The target was a terminase from a viral metagenome, possibly a single domain of it.

Target sequence: MLEIEREIEITRELAPRAPEEQLGVYHLRRWTWYEKQAAVERASVIIDATRGLAQISTSNFYAEMLATVVRQVPDGIDWKINFIKGGLDADIGGILMKAGQELNGLTDEERKDFLPPSEPEKATPS

Starting minibinder sequence: MFEEAKKAYEKLKRAFMRKFKKMLKNGANEKELNAALIDFQEDFYDLLDEYKEKGLSPEDLDELKKEFEKVLHKAAQIALEYLFSQ

Modelled complex:
């Protein structure tokens, strides 16, 4: 799929428990290379401030992706990371996350090129 | 002294990258990938401490750290994209 942007209407049927103000039209757009780099950086969590040790968080990465990729939301929503993590309806979050993955994810073909060659043994036992 | 430190770092980096790529190929989860990332970071900072005690200049230490941070960021990106595509 060569899709670079998507419009999604979130209705009460799709999000039965969502606050009324969160229903409506969301616009998503594939992130740029730089935006992805920034999201990766912001997805790190410091676990030892003395040495600056950090680890990755997929939940933070998904929130950062949504903060970046969703370009328009229903009126009245302050679309920031705190709202995405704490205020966004779970059903809406799931719908937007799936759409963001479809827009921004690697295809199976791209993933093969990105990962190391799959000659697993290099002709050696493991 | 900087050449020695850089060779030690390159050996550390190469070992980490080989391990990390194998982990991704074998379907490692977020917890396992983070353990490897943390081990790499701890090993790197131990190396910096070693060469600081041997008298490597702050400028040379900073250069190694900048190189390490680029590799760490790349590894984190690869891991997140891999997990994201699962």
């Amino acid at each position: 799929m060569l899709e670079i942007e998507r419009e999604i209407e979130i209705t009460r049927e799709l999000a039965p428990r969502a606050p009324e103000e969160q229903l409506g039209v969301y616009h998503l757009r594939r992130w740029t290379w730089y935006e992805k780099q920034a999201a990766v950086e912001r997805a790190s969590v410091i676990i030892d401030a003395t040495r600056g040790l950090a680890q990755i968080s997929t939940s933070n990465f998904y929130a950062e992706m949504l903060a970046t990729v969703v370009r328009q939301v229903p009126d009245g929503i302050d679309w920031k990371i705190n709202f995405i993590k704490g205020g966004l309806d779970a059903d809406i979050g799931g719908i937007l996350m799936k759409a963001g993955q479809e827009l921004n994810g690697l295809t199976d073909e791209e993933r093969k090129d990105f990962l190391p060659p799959s000659e697993p043994e290099k002709a050696t036992p493991s | 002294m900087f050449e020695e430190a850089k060779k030690a770092y390159e050996k550390l980096k190469r070992a980490f990258m080989r391990k990390f790529k194998k982990m991704l190929k074998n379907g490692a989860n977020e917890k396992e990938l983070n353990a490897a990332l943390i081990d790499f970071q701890e090993d790197f900072y131990d190396l910096l401490d070693e060469y600081k005690e041997k008298g490597l200049s702050p400028e040379d230490l900073d250069e190694l750290k900048k190189e390490f941070e680029k590799v760490l960021h790349k590894a984190a990106q690869i891991a997140l994209e891999y997990l994201f595509s699962q």

Every structure and effect on binding described here came from computation, not from experiment.

After the substitution of phenylalanine 84 to methionine, the binder was predicted to hold the target more tightly than the starting design did. In the binder's third helix, Phe84 had lain against the target's Phe61, Tyr62, Met65, Gln101 and Gly105, with a backbone hydrogen bond to Gln101. Met84 kept its packing with Phe61, Tyr62 and Gln101, gave up the rest and reached Asn104. A flexible hydrophobic chain may have fitted this patch more comfortably than a rigid ring. This mutant became the working design.

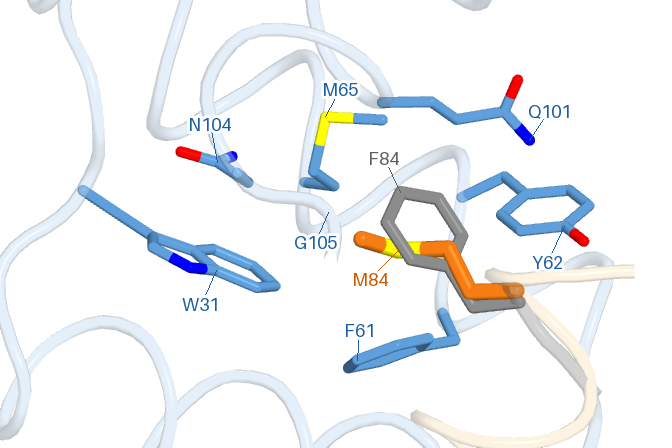
Phenylalanine 84 to methionine, with the old side chain in gray, the new one in orange and target residues, including Phe61, Tyr62, Gln101 and Asn104, in blue. Throughout, dashed lines are the polar contacts of just the one model drawn; the text follows the consensus of the predictions, so the two can differ.

The computed effect of glutamate 67 to lysine on binding was neutral. Neither side chain at this third-helix position made lasting contact with the target, which probably explains why reversing the charge mattered so little. Glu67 stayed.

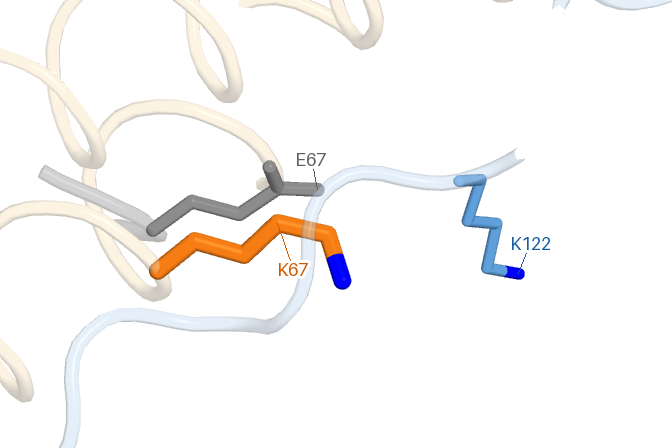
Glutamate 67 to lysine, shown with the target's Lys122.

The thing to know about glutamine 77 to glutamate was that it strengthened the modelled interaction. Gln77, in the third helix, had hydrogen-bonded to the target's Gln37 and rested on Val40. Glu77, almost identical in shape, did both and added a salt bridge to the target's Lys36, the likely source of the gain. The substitution was carried forward.

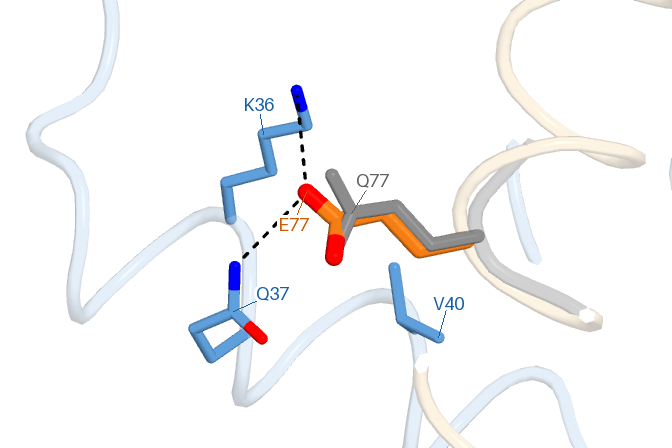
Glutamine 77 to glutamate, with the target's Lys36, Gln37 and Val40.

The glutamate 81 to aspartate mutant looked, in prediction, like neither a better nor a worse binder than the working design. One helical turn beyond Glu77, the shorter acid preserved the salt bridge to the target's Lys36 while packing against Leu106 instead of that lysine. Either length apparently delivered the charge, and Glu81 was left in place.

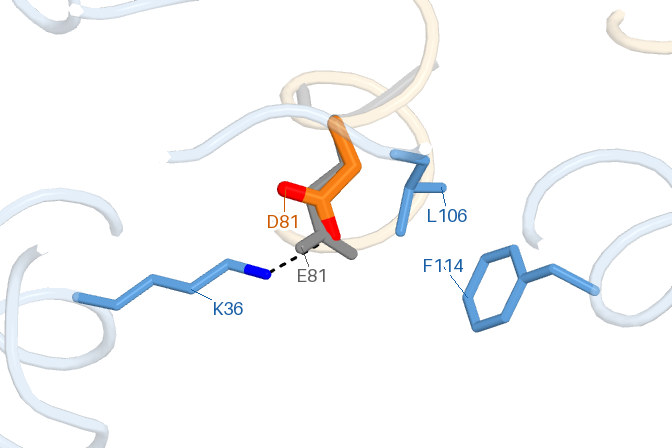
Glutamate 81 to aspartate, with the target's Lys36, Leu106 and Phe114.

Relative to the working design, combining lysine 22 to arginine, alanine 35 to valine, valine 71 to alanine and methionine 84 to phenylalanine weakened the predicted association. The first three positions had no stable target contact before or after. The restored Phe84 met the target's Phe61, Tyr62 and Gln101 but not Asn104. The loss agreed with the earlier preference for methionine, although the other substitutions could have contributed. None was kept.

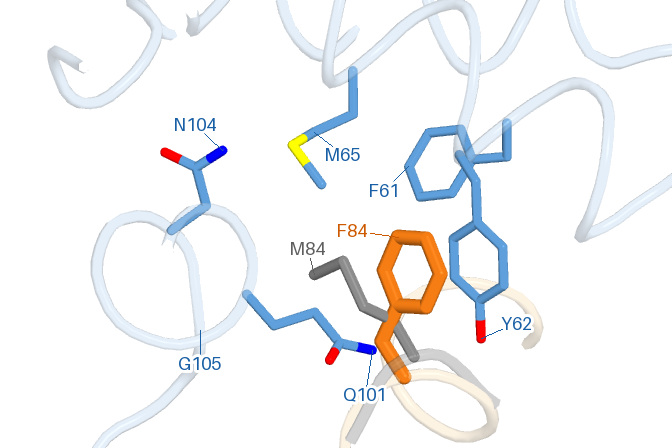
Methionine 84 to phenylalanine, with target residues including Phe61, Tyr62, Gln101 and Asn104.

With isoleucine 38 changed to glutamine, the binder was expected to grip the target more loosely than the working design. Both side chains reached from the second helix to Ile47 on a target strand, but a polar amide was presumably a poorer partner for that hydrocarbon. Farther away, the binder's Ile78 lost the target's Phe114, Met84 traded Asn104 for Leu106, and Ser85 met Arg111. Ile38 was retained.

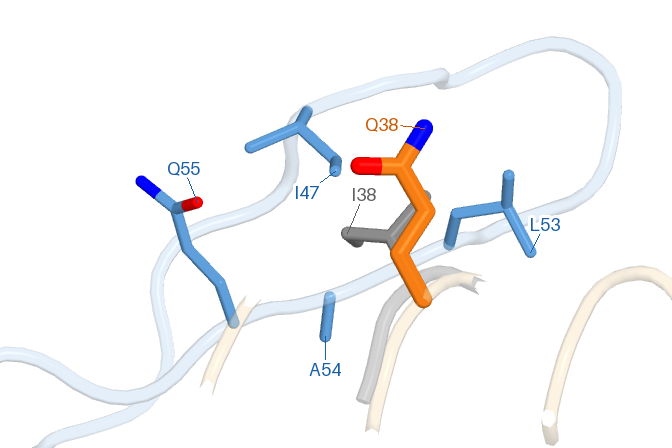
Isoleucine 38 to glutamine, with the target's Ile47, Leu53, Ala54 and Gln55.

The joint effect of glutamate 30 to histidine, leucine 37 to valine, tyrosine 45 to glutamine and methionine 84 to leucine on predicted binding was severely detrimental. In the second helix, Glu30 had hydrogen-bonded to the side chain and backbone of the target's Thr58, Leu37 had covered Ile56, and Tyr45 had lain on Arg51 and Leu53. Their replacements only grazed the target, and the salt bridges from the binder's Asp46 and Asp49 to Arg51 vanished. Leu84 lost the target's Asn104. New packing on Ile56 by the binder's Asn34 and Ala76 evidently did not compensate. The mutant was dropped, with no single substitution identifiable as the cause.

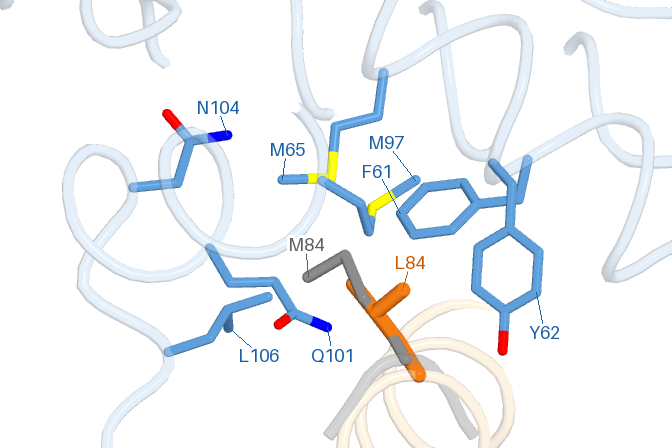
Methionine 84 to leucine, with target residues including Phe61, Tyr62, Gln101 and Asn104.

What stood out about glutamate 30 to aspartate, glutamine 41 to arginine, tyrosine 45 to phenylalanine and alanine 76 to leucine was that together they greatly weakened the computed interaction. The mutant could not be placed reliably on the target, so its contacts were unknown. Gln41, in the second helix, had packed on the target's Leu53 and hydrogen-bonded to the backbone of Ala54. A longer, charged arginine there, or a shorter acid reaching for the target's Thr58, might have broken hydrogen bonds that positioned the helix. The set was discarded.

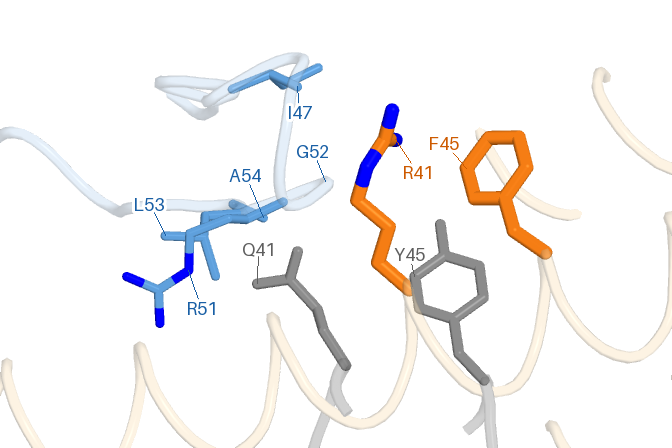
Glutamine 41 to arginine and tyrosine 45 to phenylalanine, with target residues including Arg51, Leu53 and Ala54.

The mutant carrying glutamate 30 to histidine, tyrosine 45 to tryptophan, glutamate 77 to isoleucine and glutamate 81 to lysine looked like a far worse binder in the model. Its position on the target was uncertain. It lacked both acids that had paired with the target's Lys36, and Lys81 could have repelled that residue, but the second-helix substitutions were also suspects. The working design stood.

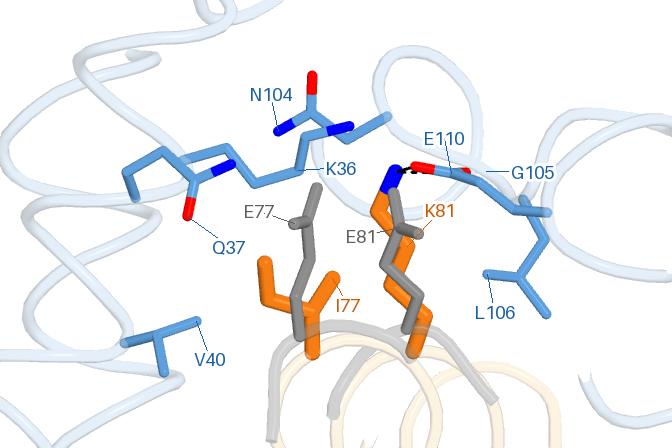
Glutamate 81 to lysine and glutamate 77 to isoleucine, with target residues including Lys36, Gln37 and Val40.

Compared with the working design, glutamine 41 to tryptophan, glutamate 42 to isoleucine, glutamate 77 to arginine and leucine 80 to histidine sharply weakened the predicted association. Again no trustworthy arrangement emerged. The binder's Gln41 and Glu42 had both touched the target's Leu53, while Leu80 had sat among Val40, Ile56, Thr58 and Phe61. Putting a polar histidine in that largely hydrophobic site and a positive charge near the target's Lys36 were plausible liabilities. All were rejected.

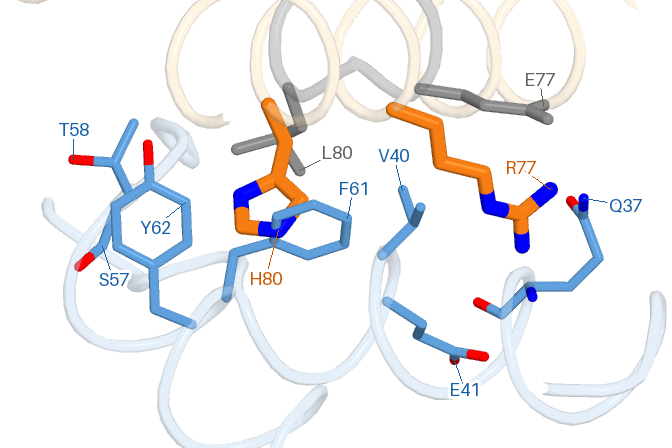
Leucine 80 to histidine and glutamate 77 to arginine, overlaid on the working design's pose, with target residues including Gln37, Val40, Thr58 and Phe61.

After alanine 79 to isoleucine, the modelled binder held on more loosely than the working design. In the third helix, Ala79 had only brushed the target's Ile56, whereas Ile79 packed against it, as did the binder's Glu30. Met84 left the target's Asn104 for Met65 and Leu106. The added contacts did not explain the loss, though the extra bulk may have shifted the helix. Ala79 remained.

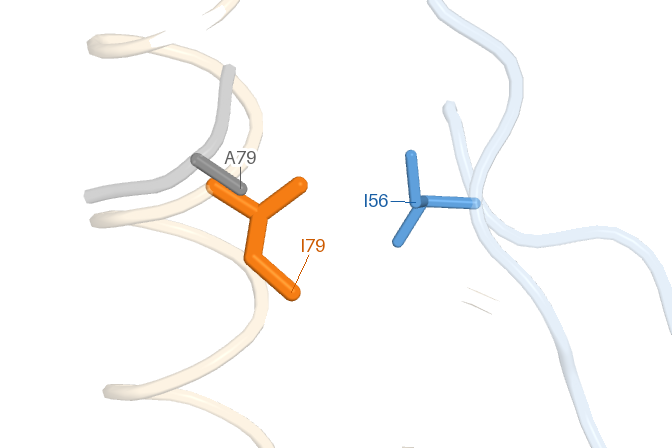
Alanine 79 to isoleucine, with the target's Ile56.

The predicted effect of glutamate 77 to isoleucine was detrimental. Ile77 still rested on the target's Val40 but could form neither the salt bridge to Lys36 nor the hydrogen bond to Gln37. This suggested that the position earned its place through polar interactions, and Glu77 was kept.

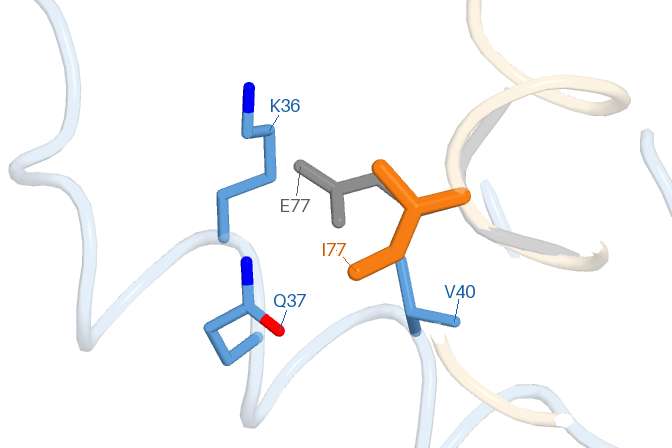
Glutamate 77 to isoleucine, with the target's Lys36, Gln37 and Val40.

The main point about aspartate 46 to phenylalanine was that it weakened the computed interaction. Asp46, in the second helix, had formed a salt bridge with Arg51 in a target loop, while Phe46 found no lasting partner. The binder's Tyr45 and Asp49 lost Arg51 too, as though Asp46 had held the arginine in place for its neighbors. The substitution was not adopted.

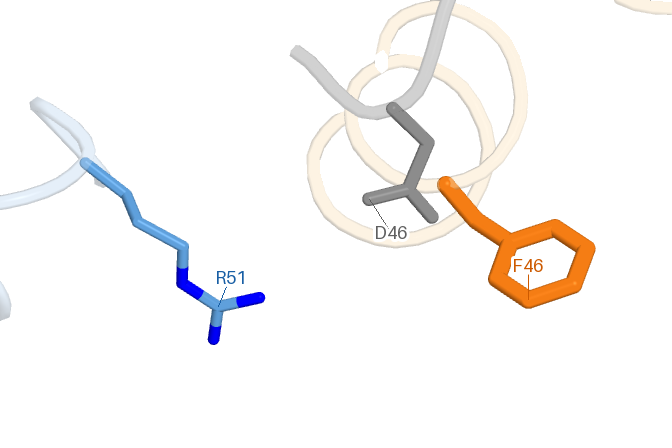
Aspartate 46 to phenylalanine, with the target's Arg51.

The mutant with methionine 1 to glycine, tyrosine 45 to phenylalanine, alanine 76 to isoleucine and glutamate 77 to glutamine was predicted to be a worse binder than the working design. Position 1 stayed clear of the target, Phe45 kept the tyrosine's partners, and Ile76 packed on the target's Ile56. Gln77 retained Val40 but lost Lys36 and Gln37, consistent with the earlier advantage of an acid there. Some packing appeared elsewhere, but the binder's Leu37, Glu42 and Asp46 lost the target's Ile56, Leu53 and Arg51, respectively, so the cause may have been shared. The mutant was set aside.

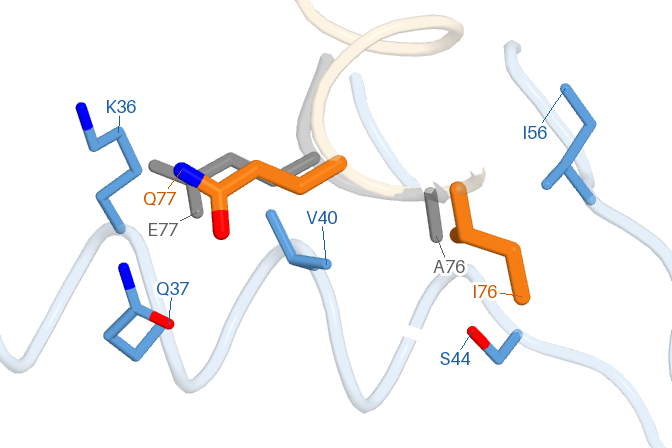
Glutamate 77 to glutamine and alanine 76 to isoleucine, with target residues including Lys36, Gln37, Val40 and Ile56.

Against the working design, lysine 25 to tryptophan, glutamine 41 to methionine, glutamate 42 to aspartate and histidine 73 to glycine greatly weakened the modelled association. No dependable complex was obtained. Lys25, in the first helix, had hydrogen-bonded to the target's Ser118, and His73, in the third, had hydrogen-bonded to Gln37 and packed on Val40 and Glu41. Glycine removed that side chain and tends to destabilize helices, while Met41 lacked the amide suited to the target's Ala54 backbone. Any of these changes could have mattered, and none was retained.

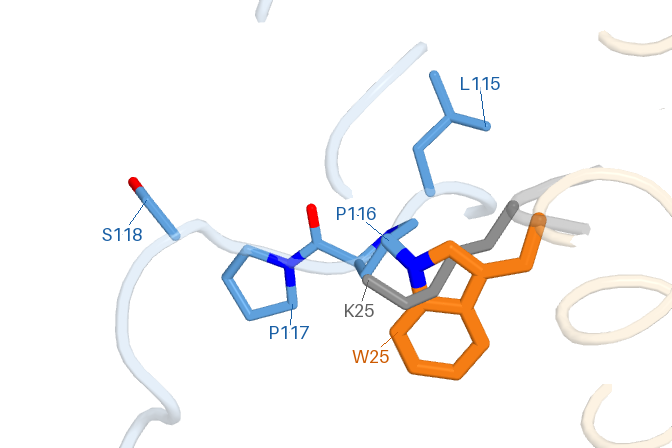
Lysine 25 to tryptophan, with the target's Leu115, Pro116, Pro117 and Ser118.

Following methionine 84 to isoleucine, the binder was predicted to hold on about as tightly as the working design. Ile84 kept the target's Phe61 and Tyr62, added Thr58 and Leu106, lost Asn104 and met Gln101 through a backbone hydrogen bond. The patch seemed to accept more than one nonaromatic hydrophobic shape, with Asn104 contact dispensable. Met84 stayed.

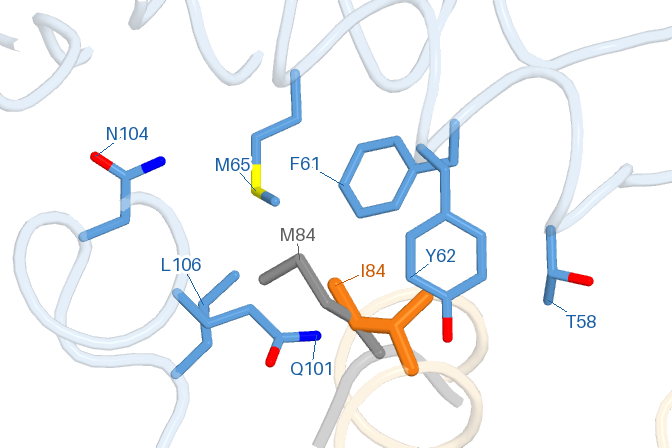
Methionine 84 to isoleucine, with target residues including Thr58, Phe61, Tyr62, Gln101 and Leu106.

The combined effect of lysine 7 to glutamate, leucine 61 to alanine, leucine 80 to tyrosine and glutamate 81 to aspartate on computed binding was favorable. Tyr80 kept the leucine's packing on the target's Val40, Ile56 and Phe61, exchanged Thr58 for Ala43 and Ser57, and hydrogen-bonded to the Ser57 backbone. Asp81 maintained the bridge to the target's Lys36 and had been neutral alone, while binder positions 7 and 61 made no stable target contact. Tyrosine, a hydrophobic ring with a polar tip, was therefore the likeliest contributor, though it was never tested alone. All four substitutions entered the working design.

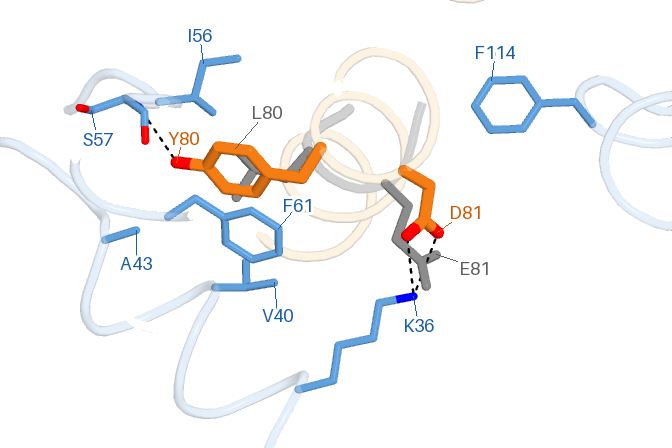
Leucine 80 to tyrosine and glutamate 81 to aspartate, with target residues including Lys36, Val40, Ala43, Ile56, Ser57 and Phe61.

The thing to note about methionine 17 to tryptophan, glutamate 42 to valine, tyrosine 80 to methionine and methionine 84 to asparagine was that they greatly weakened the predicted interaction. Trp17, in the first helix, gained the target's Phe114, and Asn84 hydrogen-bonded to Gln101 while losing Asn104. However, Met80 gave up Ser57 and its hydrogen bond, Val42 only skimmed Leu53, and the binder's Leu37 lost Ile56. The new contacts apparently could not offset these losses, and the mutant was rejected.

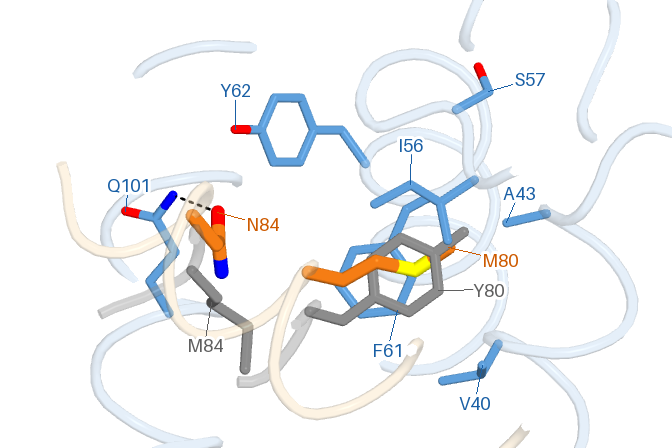
Tyrosine 80 to methionine and methionine 84 to asparagine, with target residues including Val40, Ile56, Ser57, Phe61, Tyr62 and Gln101.

The best design overall thus carried Glu7, Ala61, Glu77, Tyr80, Asp81 and Met84. Its interface was modelled with confidence, and it was predicted to bind far better than the starting design.

Final sequence: MFEEAKEAYEKLKRAFMRKFKKMLKNGANEKELNAALIDFQEDFYDLLDEYKEKGLSPEDADELKKEFEKVLHKAAEIAYDYLMSQ

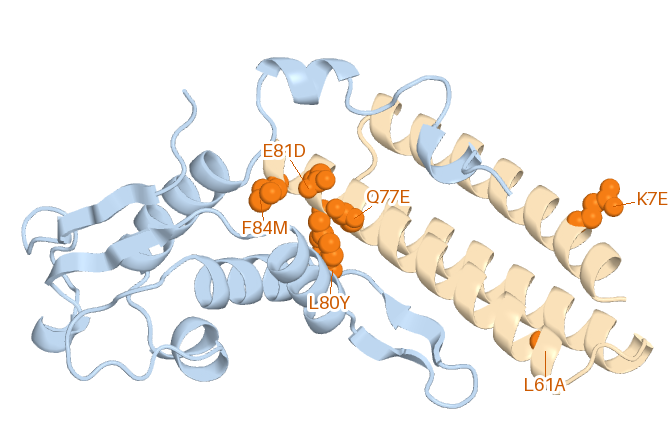
The final complex, with the target in pale blue, the binder in pale orange and side chains that differ from the start as orange spheres.

The predictions favored a third helix that combined charge with well-fitted packing. It did best with glutamate at 77 for the target's Lys36 and Gln37, either acid at 81 for Lys36, and methionine or isoleucine at 84 near Tyr62 and Gln101. Tyrosine at 80 probably helped by covering the target's Val40, Ala43, Ile56 and Phe61 while bonding to the Ser57 backbone.

Along the second helix, they favored a hydrophobic Ile38 against the target's Ile47, and Asp46, accompanied by Tyr45 and Asp49, around Arg51. The binder's Glu30, Asn34 and Gln41 supplied hydrogen bonds to the target backbone, Leu37 and Glu42 packed on Ile56 and Leu53, and His73 in the third helix engaged Gln37. None of those six was changed alone, so their individual worth remained uncertain.

The predictions argued against removing the acid at binder position 46 or 77, placing a polar amide at 38, enlarging Ala79 or returning to phenylalanine at 84. Every mutant that replaced Glu30, Gln41 or Glu42 alongside other residues fared far worse, and added contacts alone were no guarantee of tighter predicted binding.